Side-chain changes in a minibinder against a Pseudomonadota response regulator

The starting design was a helical minibinder of 94 residues, modelled with its second and fourth helices against a response regulator from Pseudomonadota. All structures and outcomes were computed rather than measured, with each design judged on its predicted interface.

Target sequence: MSLNRIIGGTESILVVEDDRLVREHLVARLEEMGYRVTAAETGPQALNALKQTPDIDLLLTDMVLPGGMKGRVLADTARGVLRDLKVLFTSGYSENAIVHPGRLDPGVELLGKPYRRDQLAAKVRKVLDKV

Starting design: DEKKEFKKILAYLQKEFPNLSKAFVKIFARFYLLYKKNSKNERLKKIVKKYEKKLKKLSKGEKNKKEKIKVYEKMQDALVDLIEEFQEVKKEEQ

The two are predicted to dock like this:
């Protein structure tokens, strides 16, 4: 079988996504790539998960979260606690205009929706491999 | 205000495609906003309609979770294919 050609790893990823099908898709694909995946529906749930699972390497979050919290606020708060935490934002094309790519902090990347499985795998690896 | 326009488009498309989850409609709404009212939006609607029909055939709940994930991914792949086609045409026009 050719499954061993899938880019992946063994790092720990926290996925924050309010839509069940989108969240379940992300969890399933990342687990197939070998990652340990923790899932949250909201910013507060994600922060609780970070406290309970301090070995999380990557926060994968939508740019817009329910309850008015922006993914950027979640990421900034999380990195205040876990300084080396890597961040991958998912966003729609129109949401890219809110984020200025040339102003992203080190250890932060952006993945535009829609994306293919290989684009997800590559972007996750890229952000995790940043020094 | 793009956020206001997105919400209007989202509401319109949720009404147009009542058998789709909010997740599918959100992806379509973002691309509908990008391409506005042109022929590219009709091709996007055709893709979304195809996958709405496939999701309608699947029962609700956990029983068909794996199949629903596959359908969502195939829709996402088809949308990426269409976007890449649009971007290639733009390059040739430059």
């Amino acid at each position: 079988m050719s499954l061993n050609r899938i880019i992946g790893g063994t790092e720990s990823i926290l996925v924050v996504e309010d839509d069940r099908l989108v969240r379940e898709h992300l969890v399933a694909r990342l687990e197939e790539m070998g990652y340990r995946v923790t899932a949250a529906e909201t910013g507060p749930q994600a922060l609780n998960a970070l406290k309970q699972t301090p070995d999380i390497d990557l926060l994968l979050t939508d740019m817009v979260l329910p309850g008015g919290m922006k993914g950027r606020v979640l990421a900034d708060t999380a990195r205040g606690v876990l300084r080396d935490l890597k961040v991958l934002f998912t966003s729609g094309y129109s949401e890219n205009a809110i984020v200025h790519p040339g102003r992203l902090d080190p250890g932060v990347e952006l993945l535009g929706k829609p994306y293919r499985r290989d684009q997800l795998a590559a972007k996750v690896r890229k952000v995790l491999d940043k020094v | 205000d793009e956020k206001k326009e997105f919400k209007k488009i989202l509401a319109y498309l949720q009404k147009e495609f009542p058998n789709l989850s909010k997740a599918f409609v959100k992806i379509f709404a973002r691309f509908y906003l990008l391409y506005k009212k042109n022929s590219k939006n009709e091709r996007l609607k055709k893709i979304v309609k195809k996958y709405e029909k496939k999701l309608k055939k699947l029962s609700k709940g956990e029983k068909n979770k794996k199949e629903k994930i596959k359908v969502y991914e195939k829709m996402q792949d088809a949308l990426v294919d269409l976007i890449e086609e649009f971007q290639e045409v733009k390059k040739e026009e430059q």

Helix 4 supplied most of the interface. Its K65, I69, Y72 and E73 lay along the target helix spanning R20 to R29, while Q76, L79, V80 and I83 gathered around target loop residue P114, and D81 and E84 paired with target R116. From helix 2, A23, R30, F31 and L34 met target D19, E95, P114 and Y93, respectively. Every mutation below was made in the binder, on the running best.

1. The variant I69→T, E73→L and E84→Q ranked far worse than the start and could not be placed reliably. I69 had rested against target E24 and H25, while E73 and E84 had formed salt bridges with target R29 and R116. Removing two acids and a hydrophobic side chain together left the cause unresolved.

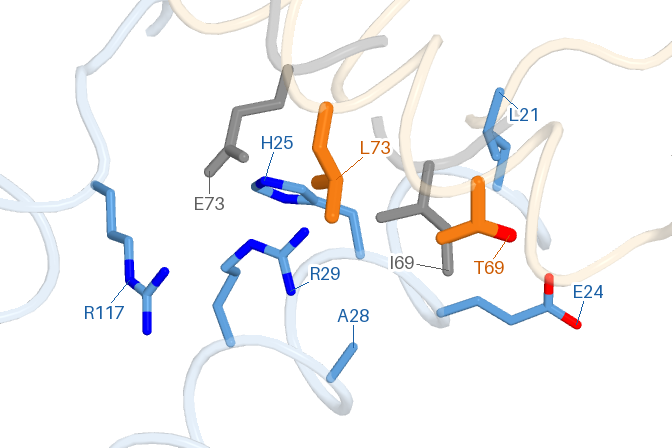
E73→L and I69→T, overlaid on the earlier pose near target E24, H25 and R29, with old side chains gray, new ones orange and target residues blue. Dashes in these pictures mark polar contacts in a single prediction; only those that persist from model to model count as bonds in the text.

2. With Q76→L and V80→W, the design ranked far worse, and its pose was uncertain. Both original residues had contacted target P114 and Y115. Leucine cannot reproduce the hydrogen bond from Q76 to the target Y115 backbone, and tryptophan may have crowded the loop.

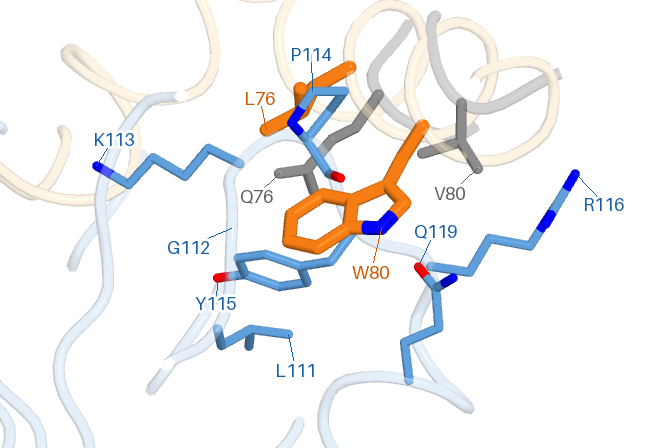
V80→W and Q76→L, overlaid on the earlier pose near target P114, Y115 and R116.

3. Combining A23→G, L33→M and Y35→V left the ranking about the same. Glycine kept the backbone hydrogen bond to target D19 but lost alanine's packing, and the other two positions had no consistent contact. Binder R30 and L34 also released target E95 and Y93, suggesting that those contacts were dispensable.

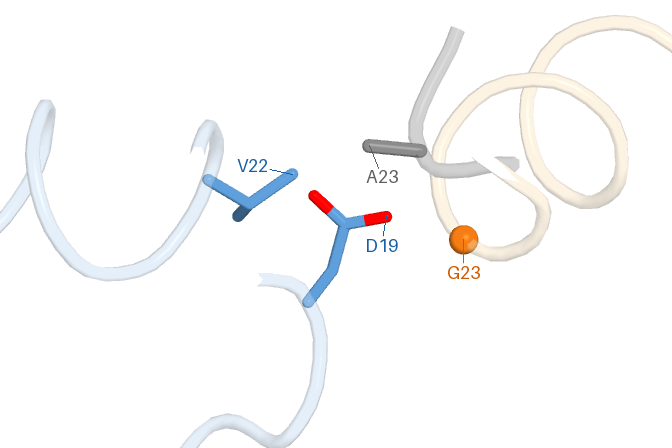
A23→G beside target D19 and V22.

4. The pair S21→T and E73→D ranked about level with the start, which remained the running best. T21 only grazed target D19 and L21. D73 no longer packed against target H25 but preserved the hydrogen bond to it and the salt bridge with target R29, so a shorter acid appeared sufficient.

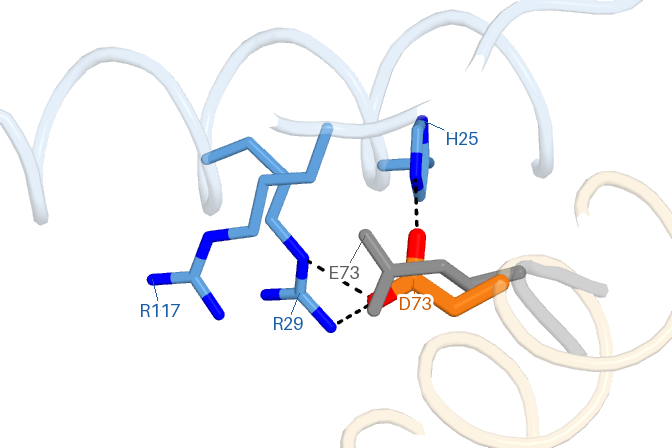
E73→D beside target H25, R29 and R117.

5. A variant carrying K22→H and E84→W ranked far worse, with no dependable pose. K22 had only brushed target D19, whereas E84 had paired with target R116. Losing that salt bridge was a plausible cause, although the histidine could not be excluded.

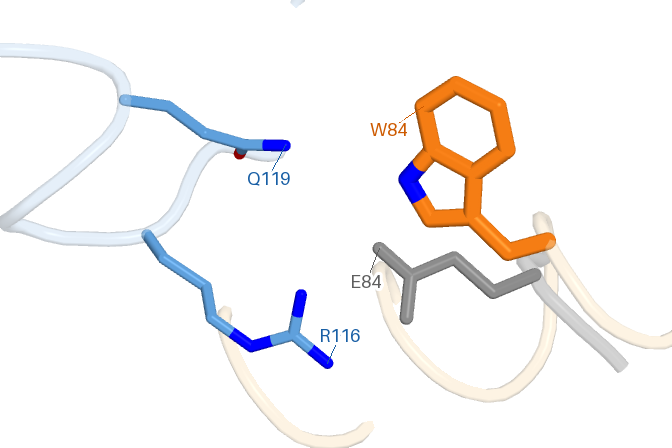
E84→W, overlaid on the earlier pose near target R116 and Q119.

6. The mutations K26→T and K65→F ranked better and were carried forward. Position 26 had no regular contact in either form. K65 had packed against target E24 alone, whereas F65 also reached target R20 and L21, and binder I69 joined it against L21. The ring probably suited the nonpolar surface formed by the leucine and the carbon stems of its charged neighbours.

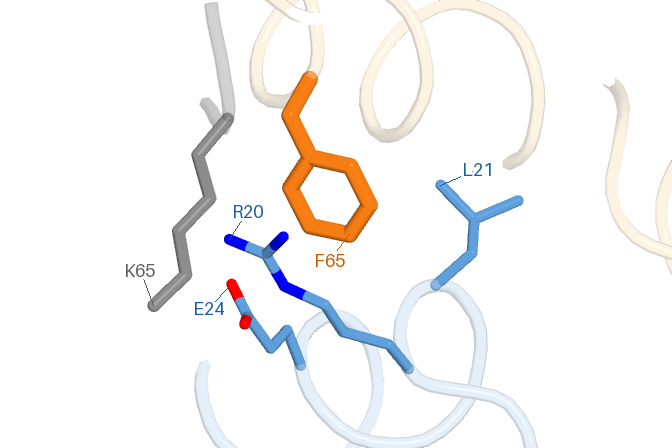
K65→F beside target R20, L21 and E24.

7. Adding E2→D, R30→F and Q76→R gave a variant that ranked worse than the new running best. Position 2 stayed off the interface, and F30 kept the contact with target Y93. R76 retained the bond to the target Y115 backbone and gained one to target H25, but stopped packing against target P114. That loss, or added positive charge near target R116 and R117, may have been costly.

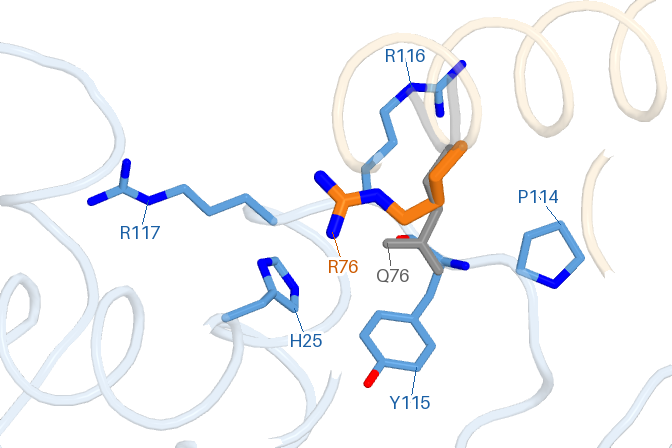
Q76→R beside target H25, P114 and Y115.

8. Together, F65→R and Q76→M ranked worse. R65 gained a salt bridge with target E24, but gave up target L21 and sat close to the like charge of target R20. M76 maintained its packing without the hydrogen bond to the target Y115 backbone. Either exchange could have explained the decline.

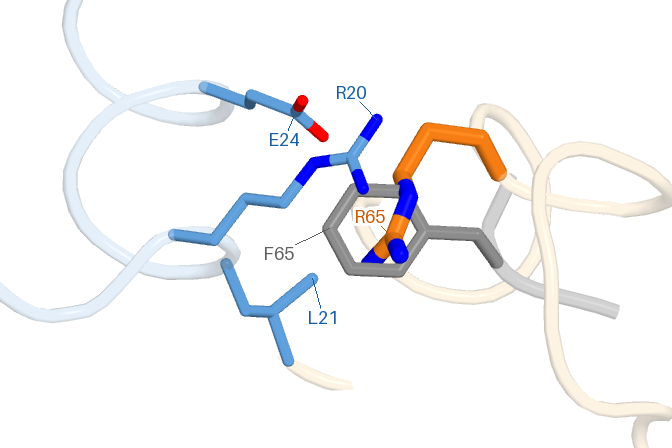
F65→R beside target R20, L21 and E24.

9. The variant L33→V and D81→N ranked worse. Position 33 made no lasting contact before or after, while the salt bridge from D81 to target R116 dwindled to a marginal touch. Because asparagine is close to aspartate in size, the missing charge was the likelier cause.

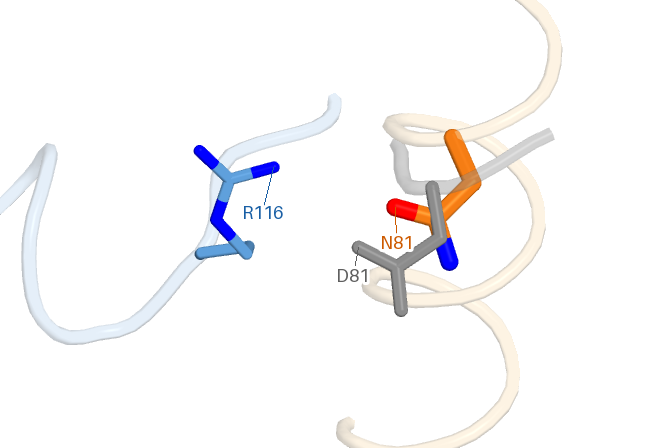
D81→N beside target R116.

10. With R30→V and K70→D, the design ranked better and became the running best. V30 kept the contact with target Y93 and added target I98, a fitting environment for a small hydrophobic residue. Where K70 had lacked a partner, D70 formed a salt bridge with target R29. Packing and charge complementarity may both have contributed.

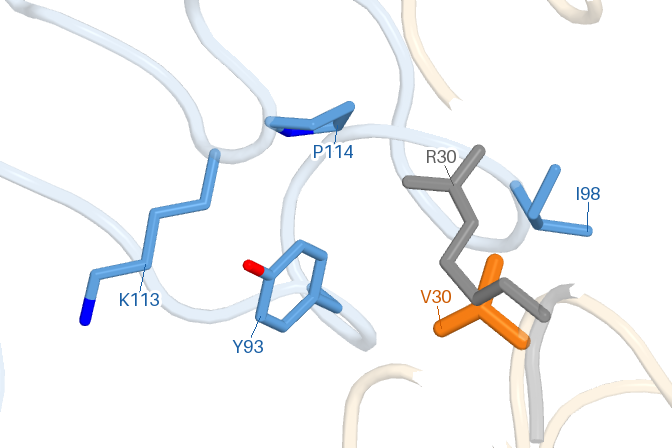
R30→V beside target Y93 and I98.

11. The combination F17→D, N19→D and A78→V ranked better and was retained. None of the original residues had engaged the target consistently, and afterwards only D19 brushed target L21. The pose shifted, however, bringing binder L20 onto target L21 and binder I27 onto target K113 and P114, while a few other contacts lapsed. The benefit may have been indirect, since the mutated residues' own contacts did not explain it.

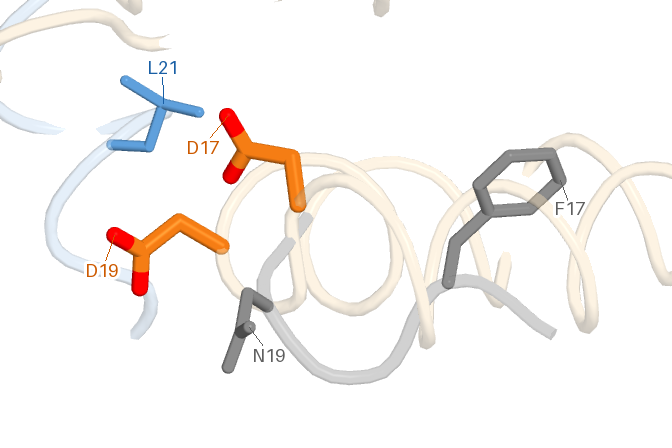
N19→D and F17→D with target L21, the old binder overlaid on the new pose.

12. Introducing A23→G and D77→N produced a variant that ranked worse. Glycine lost alanine's packing against target L21, and the new contacts of binder L20 and I27 disappeared. Position 77 remained at the fringe of target Y115 and R116. Since glycine had been tolerated in variant 3, the methyl group may have mattered more in this pose, or the lost acid was responsible.

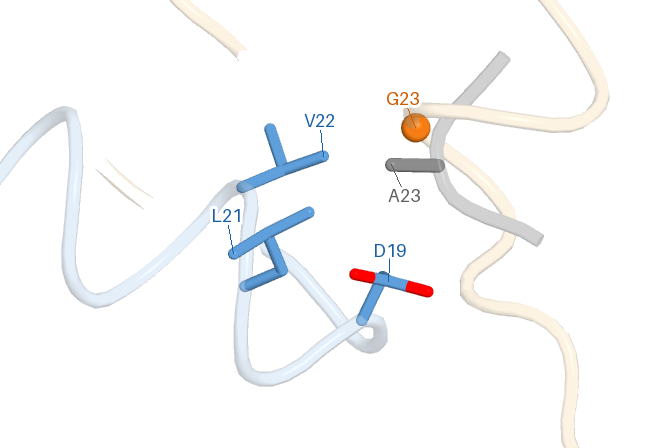
A23→G beside target D19, L21 and V22.

13. The mutations K22→L, V80→F and I83→F left the ranking essentially unchanged and were not kept. Position 22 still skimmed target D19. In a shifted pose both rings held target P114, with F80 exchanging target Y115 for Q119, and F83 exchanging target Y93 for S94 and E95. This surface seemed to accept larger hydrophobic groups without a net gain.

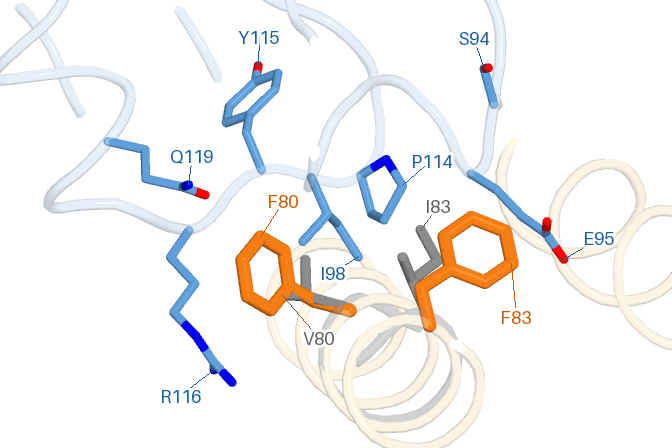
V80→F and I83→F beside target S94, E95, P114 and Q119.

14. A variant with E73→Q, D81→M and F86→L ranked far worse and had no reliable placement. E73 had been paired with target R29 and R117, and D81 with target R116, whereas F86 had scarcely reached target I98. Neutralising both acids probably accounted for much of the fall.

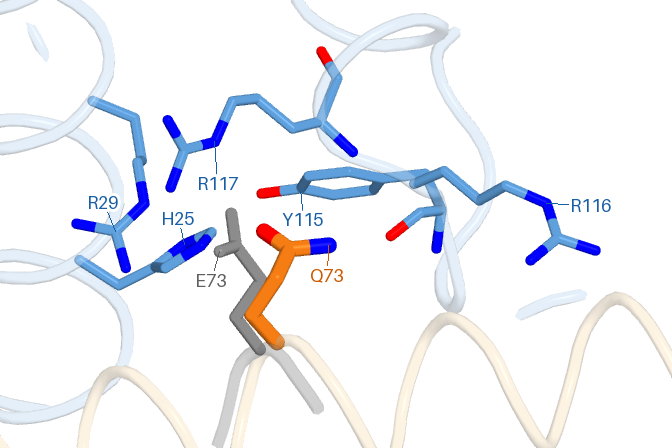
E73→Q, overlaid on the earlier pose near target H25, R29 and R117.

15. The pair A23→R and F65→R ranked far worse. The arginines formed salt bridges with target D19 and E24, respectively, but R65 again lost target L21 and approached target R20. Binder L20 and I27 also lost their packing. The new ion pairs apparently could not offset the repulsion and forfeited nonpolar contact.

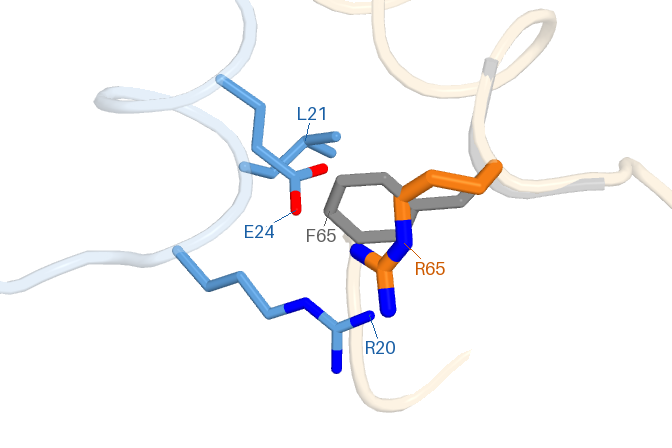
F65→R beside target R20, L21 and E24.

16. With K3→L and L20→T, the design ranked worse. Position 3 had no stable contact either way, but threonine lost leucine's hold on target L21. Binder I27 also left target K113 and P114, and binder Q87 lost a hydrogen bond to the target I98 backbone. L20 may therefore have helped to seat the binder as a whole.

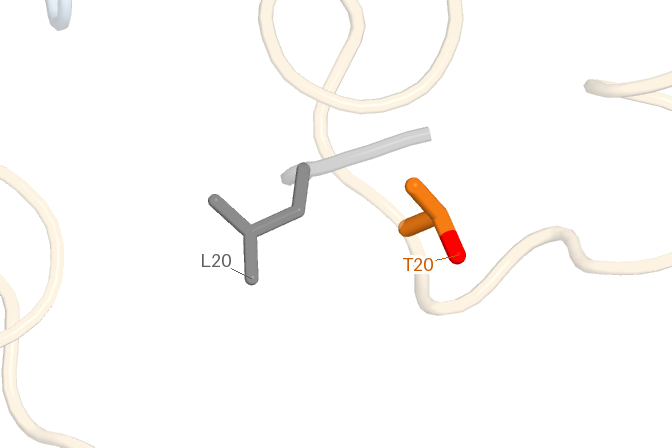
L20→T, the old binder overlaid on the new pose, with no target residue near enough to be drawn.

17. Combining Y72→W and E73→R gave a variant that ranked far worse, with an uncertain pose. Y72 had fitted against target L21, V22 and H25, where tryptophan may have been too large. Arginine replaced an acid that had bridged target R29 and R117, plausibly turning attraction into repulsion.

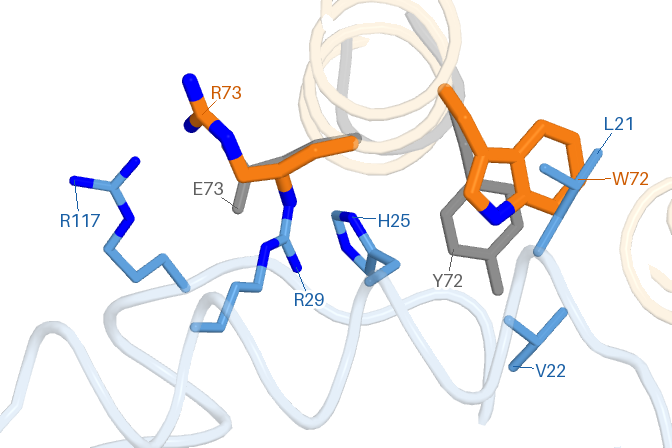
E73→R and Y72→W with target L21, V22, H25, R29 and R117.

18. The variant K22→H and D77→H ranked far worse and could not be positioned with confidence. K22 had only lightly touched target D19, as had D77 target Y115 and R116, so the contacts offered little explanation. Losing an acid near an arginine may have mattered, but so may K22→H, which was shared with variant 5.

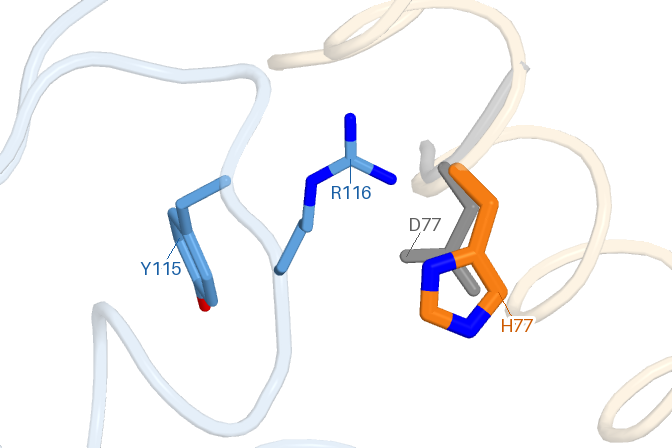
D77→H, overlaid on the earlier pose near target Y115 and R116.

19. Together, Y72→F and E73→K ranked worse. F72 preserved the packing against target L21, V22 and H25. K73 still lay against target H25 but lost the hydrogen bond and the salt bridges, and binder D70 also parted from target R29. Charge reversal thus seemed more damaging than removal of the hydroxyl.

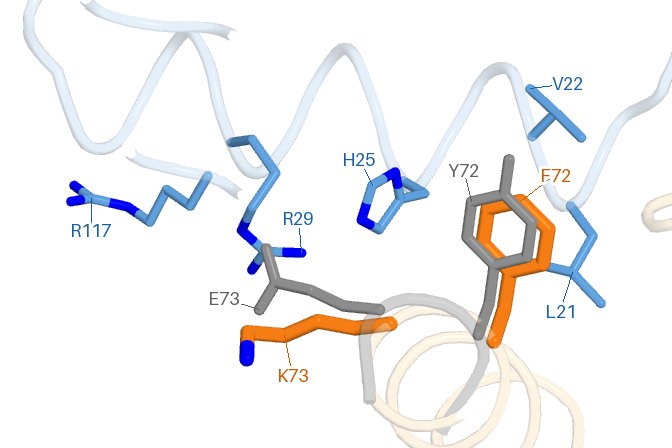
Y72→F and E73→K beside target L21, V22, H25, R29 and R117.

The best design overall was variant 11, which carried F17→D, N19→D, K26→T, R30→V, K65→F, K70→D and A78→V. It ranked far better than the start, and its interface was predicted with confidence.

Final design: DEKKEFKKILAYLQKEDPDLSKAFVTIFAVFYLLYKKNSKNERLKKIVKKYEKKLKKLSKGEKNFKEKIDVYEKMQDVLVDLIEEFQEVKKEEQ

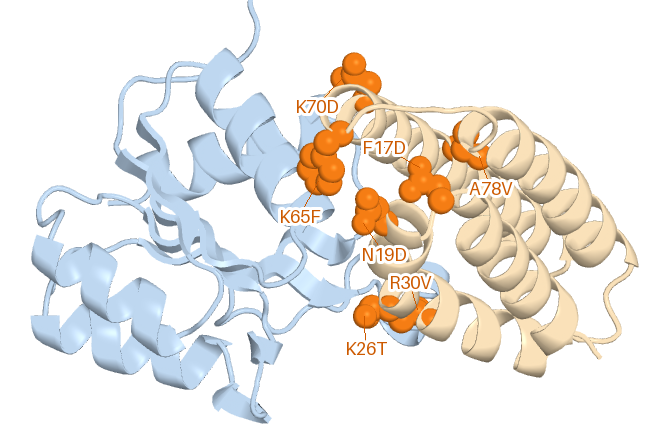
The final complex, with the target pale blue, the binder pale orange and side chains that differ from the start as orange spheres.

The predictions favored a binder that covered two nonpolar patches and met the nearby arginines with acids. Around target L21, this meant aromatic residues at binder positions 65 and 72, supported by L20, A23 and I69. Around target P114, Y93 and I98, it meant hydrophobic residues at binder positions 27, 30, 34, 79, 80 and 83, with Q76 bonded to the target Y115 backbone. Acids at binder positions 70 and 73 complemented target R29, the latter also reaching target H25 and R117, while those at 81 and 84 complemented target R116. Although mutations were never tested singly, the predictions argued against neutralising or reversing the acids at 73, 81 and 84, placing arginine at 65, replacing Q76 or shortening L20 to threonine, and suggested caution with histidine at 22 and tryptophan at 72 or 80.